Substitutions in a minibinder against RNA 2',3'-cyclic phosphodiesterase

The target was RNA 2',3'-cyclic phosphodiesterase from unclassified Candidatus Micrarchaeota.

Target sequence: MRCFLAVVLPAEIRQELAEVQREARQLGLKATWPGAGEMHATLAFYGELDGNALREKIEALSAVSFKPFEAAVAGVGFFPDASRPRVFWAGVNGLEALQAETSKAAGYRNDKPFHGHVTLCRVKGGENVGRLAEFAAKTGNRNFGAFTVSEFVLKESKPTARGPVYIDLQKFGLAERG

Starting binder sequence: MSKRVRRLVREVVEEFAKEGRISELEASFVLGGFDFGMILYDLAEKLERKGKSDEQIKEALRKRFREILEE

Predicted starting complex, target first:
Amino acid sequence: MRCFLAVVLPAEIRQELAEVQREARQLGLKATWPGAGEMHATLAFYGELDGNALREKIEALSAVSFKPFEAAVAGVGFFPDASRPRVFWAGVNGLEALQAETSKAAGYRNDKPFHGHVTLCRVKGGENVGRLAEFAAKTGNRNFGAFTVSEFVLKESKPTARGPVYIDLQKFGLAERG
Amino acid sequence: MSKRVRRLVREVVEEFAKEGRISELEASFVLGGFDFGMILYDLAEKLERKGKSDEQIKEALRKRFREILEE
């Protein structure tokens, strides 16, 4: 199974991001637009895991002890940059400690600093990308909301002709320790 | 995905970053498996299953990465 670990955004924030997506779709881009079921911030990409490796990840992640905390979704950006955008994203701030803790538990090596984000669209051609850059500049550091992170989720990514489909394999609750 | 595959992809991505061909942010996204990062991992896994050497895999990754970045 192709697996990754993520934090799912709450409905209110997903609605704000969907509004941004709706506005950006009017620009006539050649792009794909993740739906509500794809509105997540990835903590780690584990790749292909067999049944034993999957079981070991679940056991390790189940032992993570971490209190609920606040995260914020704000600002937009591009990968690699606004002049040749391949991905248009919204920033997700405050996930760094959880990301470090789950990486330690799962034996996941972070080769570069973690940047929390959620994908708004994947650009597939050069049509109207200048208009997307202008739209992003007007959007600026817009605040899409804050939320309490109370769980993280191990997911399977299944490729399809219409893009990936995600399936929840295991949810892990965050709780205060007594 | 094996630790070998993750290492080989990391080494190639770090070469491109050291040469200034990608930024640190680009390297972070690629190594995190984001979009075309998955293409590199998939290629490395395929060649590993075919019994290719470390250098054969890395050379294929360099060619694919250049194609992605320059087209």

All structures and binding effects described here were inferred by computation, and none was measured.

1. Changing binder phenylalanine 34 to methionine gave a predicted gain in binding. Phe34, in the loop between helices 2 and 3, had rested against target Val87 and His117. Met34 kept both and also reached target Phe79, perhaps because a flexible hydrophobic chain fitted these strand residues better than a rigid ring. Elsewhere, binder Arg6 gained a hydrogen bond to the backbone of target Arg109 and binder Leu69 met target Pro80, while binder Ser28 lost contact with target Lys112. This mutant became the working design.

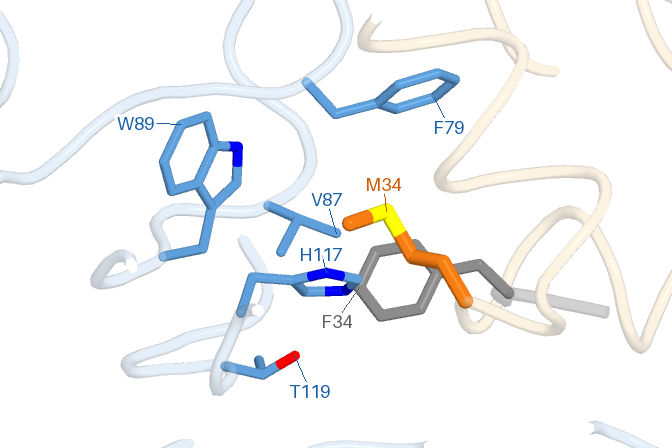
Phenylalanine 34 to methionine, with the old side chain gray, the new one orange, and target Phe79, Val87, Trp89 and His117 among the residues in blue. Throughout, dashed lines are the polar contacts of just the one model drawn; some don't hold up in repeat predictions, and the text doesn't count them.

2. With arginine 10 to histidine in helix 1 and leucine 31 to lysine in helix 2, computed binding went down sharply. Arg10 had formed a salt bridge with target Asp111, and Leu31 had lain against target Lys112. The mutant could not be placed reliably on the target. Losing the bridge and putting one lysine beside another were both plausible causes, but neither was tested alone. The pair was dropped.

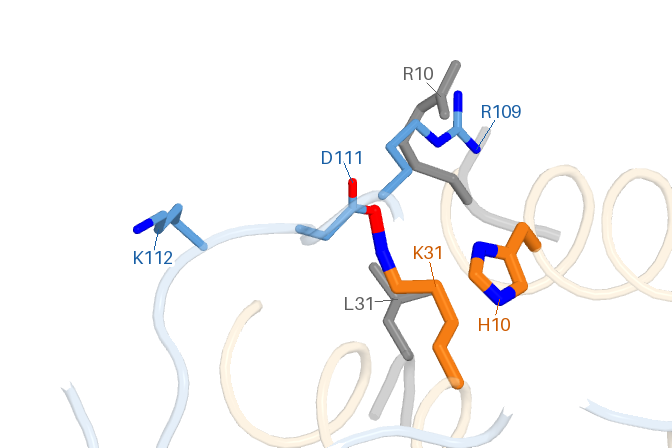
Arginine 10 to histidine and leucine 31 to lysine, with target Arg109, Asp111 and Lys112.

3. The mutant carrying phenylalanine 29 to methionine, in helix 2, was predicted to bind better. Phe29 had touched target Trp89, His115 and His117, whereas Met29 touched only Trp89 and His117. Binder Ser28 regained its contact with target Lys112, and binder Met34 lost target Val87. Since residue 29 gained no partner, the benefit may have come from an easier fit among the target's rings. Met29 joined the working design.

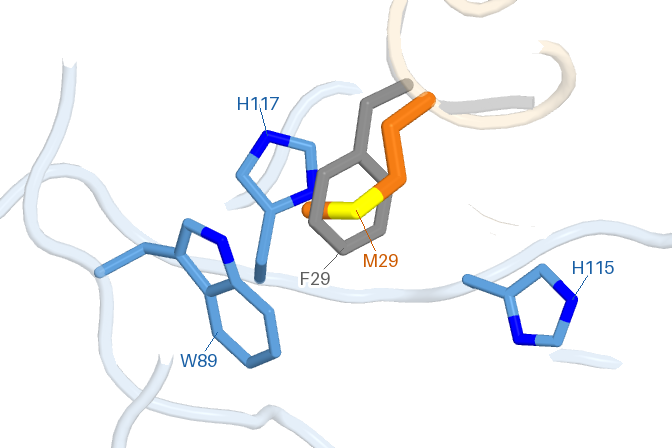
Phenylalanine 29 to methionine, beside target Trp89, His115 and His117.

4. Substituting glutamate 71 to alanine left computed binding about the same. At the binder's C-terminus, Glu71 had made a salt bridge with target Arg86. Ala71 still touched that arginine and hydrogen-bonded to it through its backbone. Either this compensated, or a salt bridge at the end of the chain had been worth little. The working design kept Glu71.

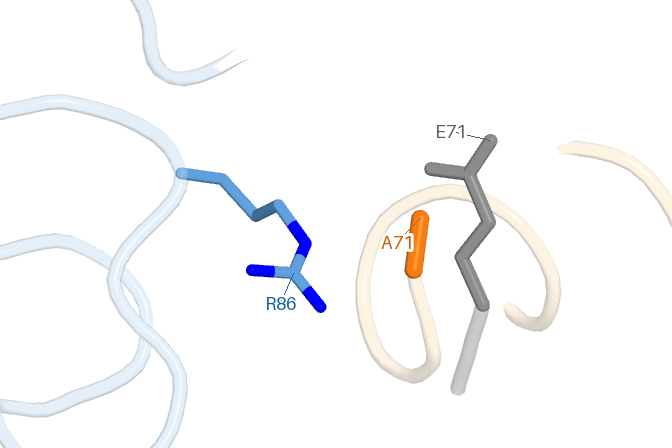
Glutamate 71 to alanine, next to target Arg86.

5. Together, methionine 29 to glutamine and methionine 34 to leucine produced a large predicted loss. Met29 had contacted target Trp89 and His117, and Met34 target Phe79 and His117. No dependable bound structure emerged for the mutant. Glutamine would bring a polar amide into this aromatic patch, while leucine is branched and has less reach than methionine. Either could have been responsible, and both methionines stayed.

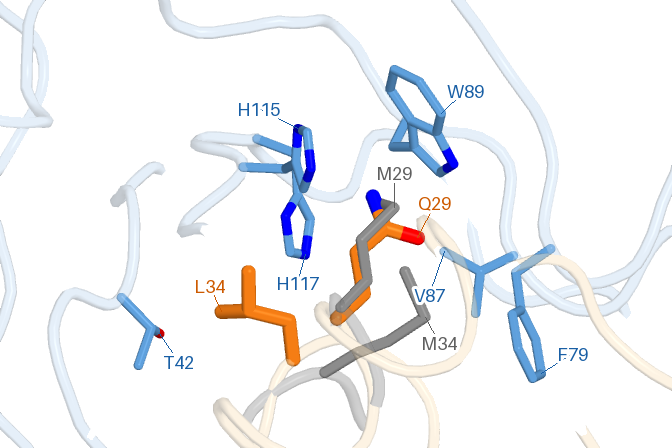
Methionine 29 to glutamine and methionine 34 to leucine, overlaid on the earlier design's pose near target Phe79, Val87, Trp89, His115 and His117.

6. The modelled interaction got much weaker with methionine 29 to phenylalanine plus valine 30 to phenylalanine. In helix 2, Met29 had sat against target Trp89 and His117 and Val30 against target Phe79, but the mutant's placement was uncertain. It differed only at position 30 from mutant 1, which had formed a defined interface with Phe29. That pointed to Phe30 as the main problem, probably through crowding near Phe79. Neither substitution was kept.

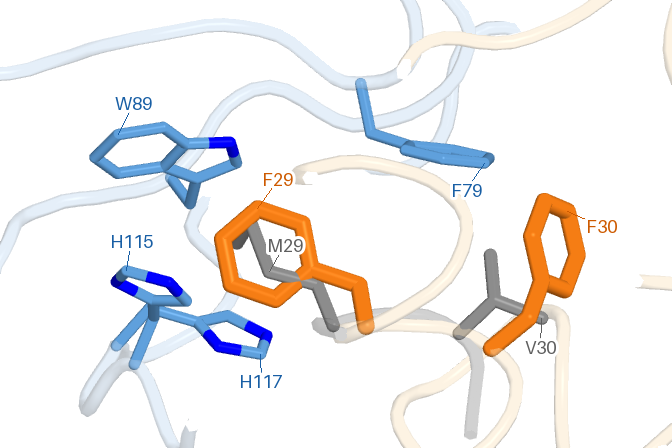
Methionine 29 to phenylalanine and valine 30 to phenylalanine, with target Phe79, Trp89, His115 and His117.

7. In helix 3, tyrosine 41 to leucine was expected to reduce affinity. Both side chains touched target Phe45, although leucine could not offer a ring-to-ring contact. Binder Met1 also lost its packing and backbone hydrogen bond with target Tyr46, and binder Glu45 lost a hydrogen bond to the backbone of target Glu48. A new contact between binder Ile22 and target Phe79 apparently did not compensate. Tyr41, which may have steadied this edge of the interface, was retained.

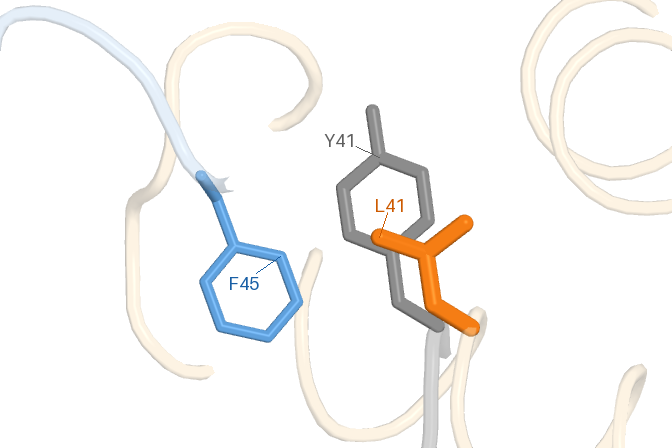
Tyrosine 41 to leucine, beside target Phe45.

8. Changing glutamate 71 to glutamine made no appreciable difference to predicted binding. The neutral amide gave up the terminal salt bridge and only grazed target Arg84 and Arg86. Taken with the alanine mutant, this suggested that the charge here contributed little. The working design was unchanged.

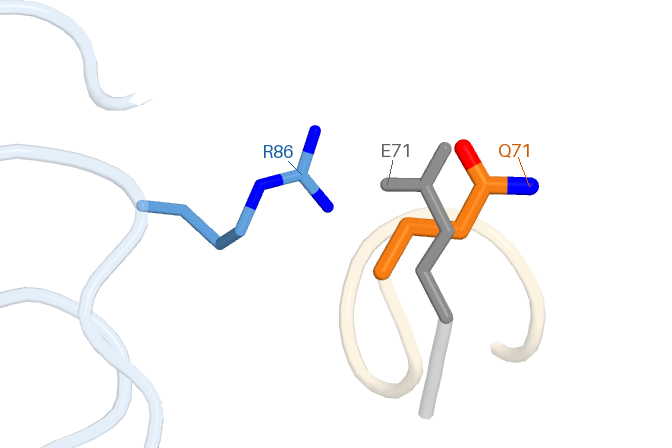
Glutamate 71 to glutamine, with target Arg86.

9. Computed binding fell steeply with serine 28 to glutamate. This helix 2 serine had nestled against target Lys112 and hydrogen-bonded to the backbone of target Pro113. The mutant had no trustworthy placement from which to read contacts. An acid near a lysine might look attractive, but glutamate could not donate the serine's hydrogen bond and was probably too long for a site so near the target backbone. Ser28 stayed.

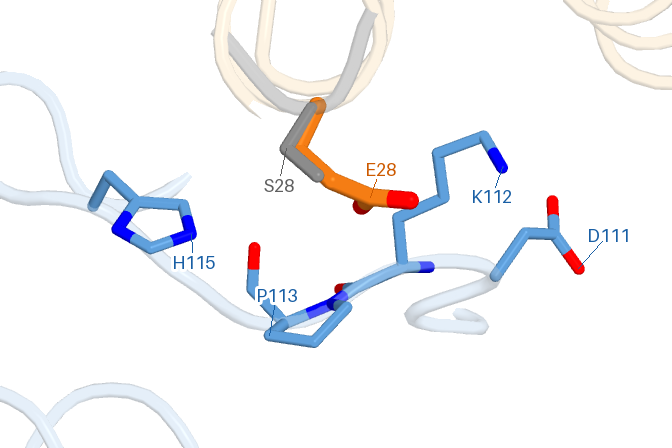
Serine 28 to glutamate, superimposed on the earlier design's pose with target Asp111, Lys112, Pro113 and His115.

10. The aspartate 42 to glutamate mutant was predicted to bind about as well as the working design. From helix 3, either acid formed a salt bridge with target Arg2, and the longer glutamate added some packing against it. Meanwhile, binder Ser28 lost its hydrogen bond to target Pro113, so the changes may have offset each other. Asp42 was carried forward.

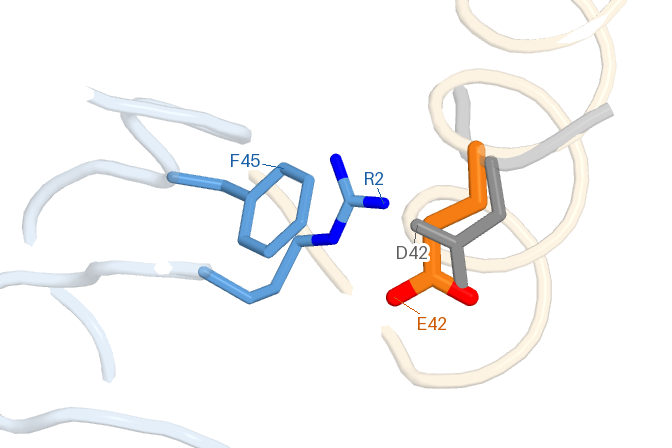
Aspartate 42 to glutamate, near target Arg2 and Phe45.

11. Substituting serine 28 to methionine was expected to reduce affinity greatly. The bound arrangement became uncertain, leaving no clear replacement for the serine's contacts with target Lys112 and Pro113. A neutral side chain had now fared much like the charged glutamate, so excess size or the missing hydroxyl seemed a better explanation than charge. The substitution was discarded.

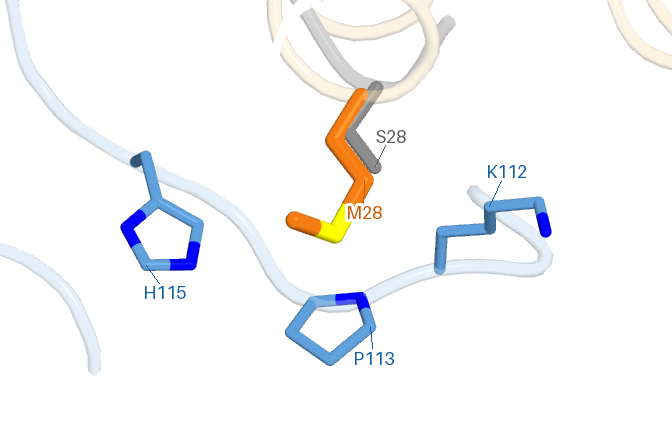
Serine 28 to methionine, with target Lys112, Pro113 and His115.

12. Pairing lysine 3 to glutamate with glutamate 26 to leucine made the modelled interaction stronger. In helix 1, Lys3 had lacked a consistent partner, and Glu3 only brushed target Arg109, though its charge was complementary. In helix 2, Leu26 lay against target Phe79 and Pro80 as Glu26 had, but without holding a carboxylate beside those nonpolar rings. Binder Ile68 also gained contact with Phe79. Both substitutions made chemical sense and entered the working design, but their effects could not be separated.

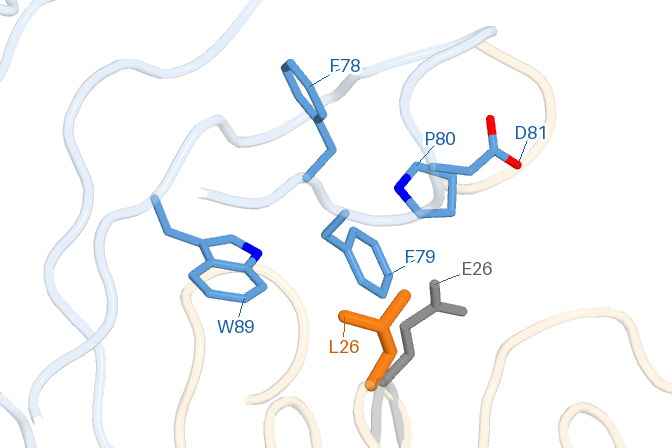
Glutamate 26 to leucine, with target Phe78, Phe79, Pro80, Asp81 and Trp89.

13. With methionine 38 to glutamate in helix 3, the binder was predicted to bind far worse. Glu38 still touched target Phe45, as Met38 had, so the likely cost was partly burying a charge against a hydrophobic ring. Other contacts shifted too. Binder Met1 lost its packing with target Tyr46, and binder Met29 replaced Met34 against target Phe79. Binder Asp35 traded packing with target Arg122 for contact with target Val87 and a hydrogen bond to target Thr119. Met38 was kept.

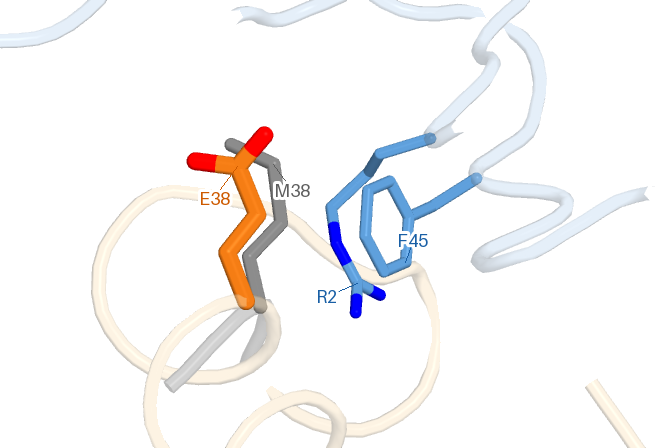
Methionine 38 to glutamate, beside target Arg2 and Phe45.

14. Changing phenylalanine 36 to proline was expected to enhance affinity. Phe36 had contacted target Phe79, Arg86 and Val87, while Pro36 kept only Phe79, and binder Met34 newly reached target Trp89. The contacts alone did not clearly explain the result. Position 36 lay in the first turn of helix 3, where proline is often well tolerated, so it may have stiffened the backbone or let the preceding loop settle closer. Pro36 went into the working design.

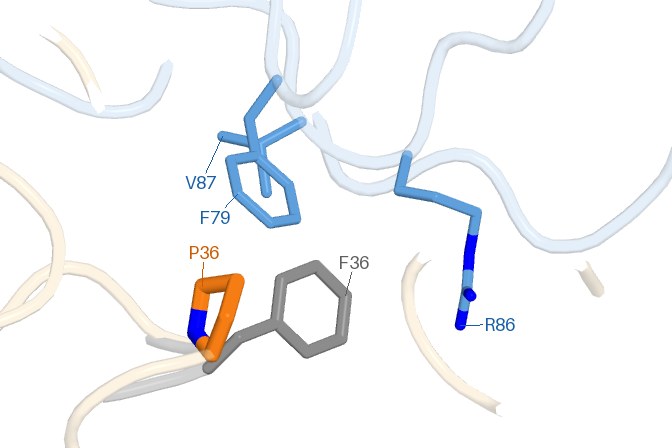
Phenylalanine 36 to proline, with target Phe79, Arg86 and Val87.

15. Combining valine 30 to aspartate with leucine 69 to methionine brought a large predicted loss. Val30 in helix 2 and Leu69 in helix 4 had both touched target Phe79. Leu69 had also contacted target Pro80 and hydrogen-bonded through its backbone to target Arg84. The mutant could not be positioned with any certainty. A charge beside Phe79 looked more suspect than the conservative change at 69, but neither was tried alone. Both were rejected.

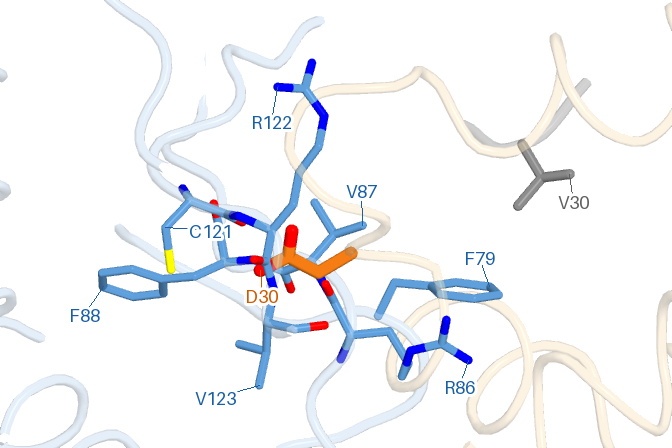
Valine 30 to aspartate, laid over the earlier design's pose near target Phe79, Arg86, Val87 and Arg122.

The best design overall was mutant 14, which carried lysine 3 to glutamate, glutamate 26 to leucine, phenylalanine 29 to methionine, phenylalanine 34 to methionine and phenylalanine 36 to proline. It was predicted to bind far better than the start, with a confidently modelled interface.

Final binder sequence: MSERVRRLVREVVEEFAKEGRISELLASMVLGGMDPGMILYDLAEKLERKGKSDEQIKEALRKRFREILEE

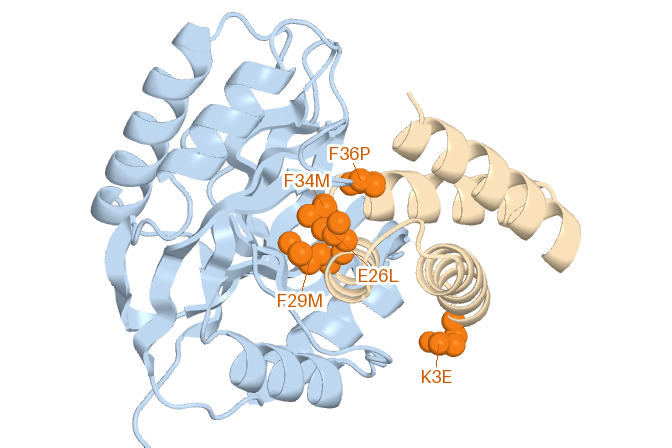
The whole final complex, with the target pale blue, the binder pale orange and the side chains that differ from the start as orange spheres.

The predictions favored a binder that covered target Phe79, Pro80, Trp89 and His117 with moderately sized nonpolar side chains: leucine at 26, methionine at 29 and 34, valine at 30 and proline at 36. Bigger was not better there, since replacing phenylalanine at 29, 34 or 36 raised computed binding each time. Against target Phe45, they favored a hydrophobic methionine at 38 and an aromatic tyrosine at 41. Beside the backbone of target Pro113, they preferred a small hydrogen-bond donor, serine, at 28.

Around these contacts, the final model kept salt bridges from binder Arg10, Glu24, Asp35 and Asp42 to target Asp111, Lys112, Arg122 and Arg2, respectively. Either acid served at 42, and the charge at 71 appeared dispensable. The predictions argued against long side chains at 28, an acid at 38 and a bulky ring at 30. Less certainly, because the evidence came from paired substitutions, they also disfavored polar residues at 29 and 30, lysine at 31 and losing the arginine at 10.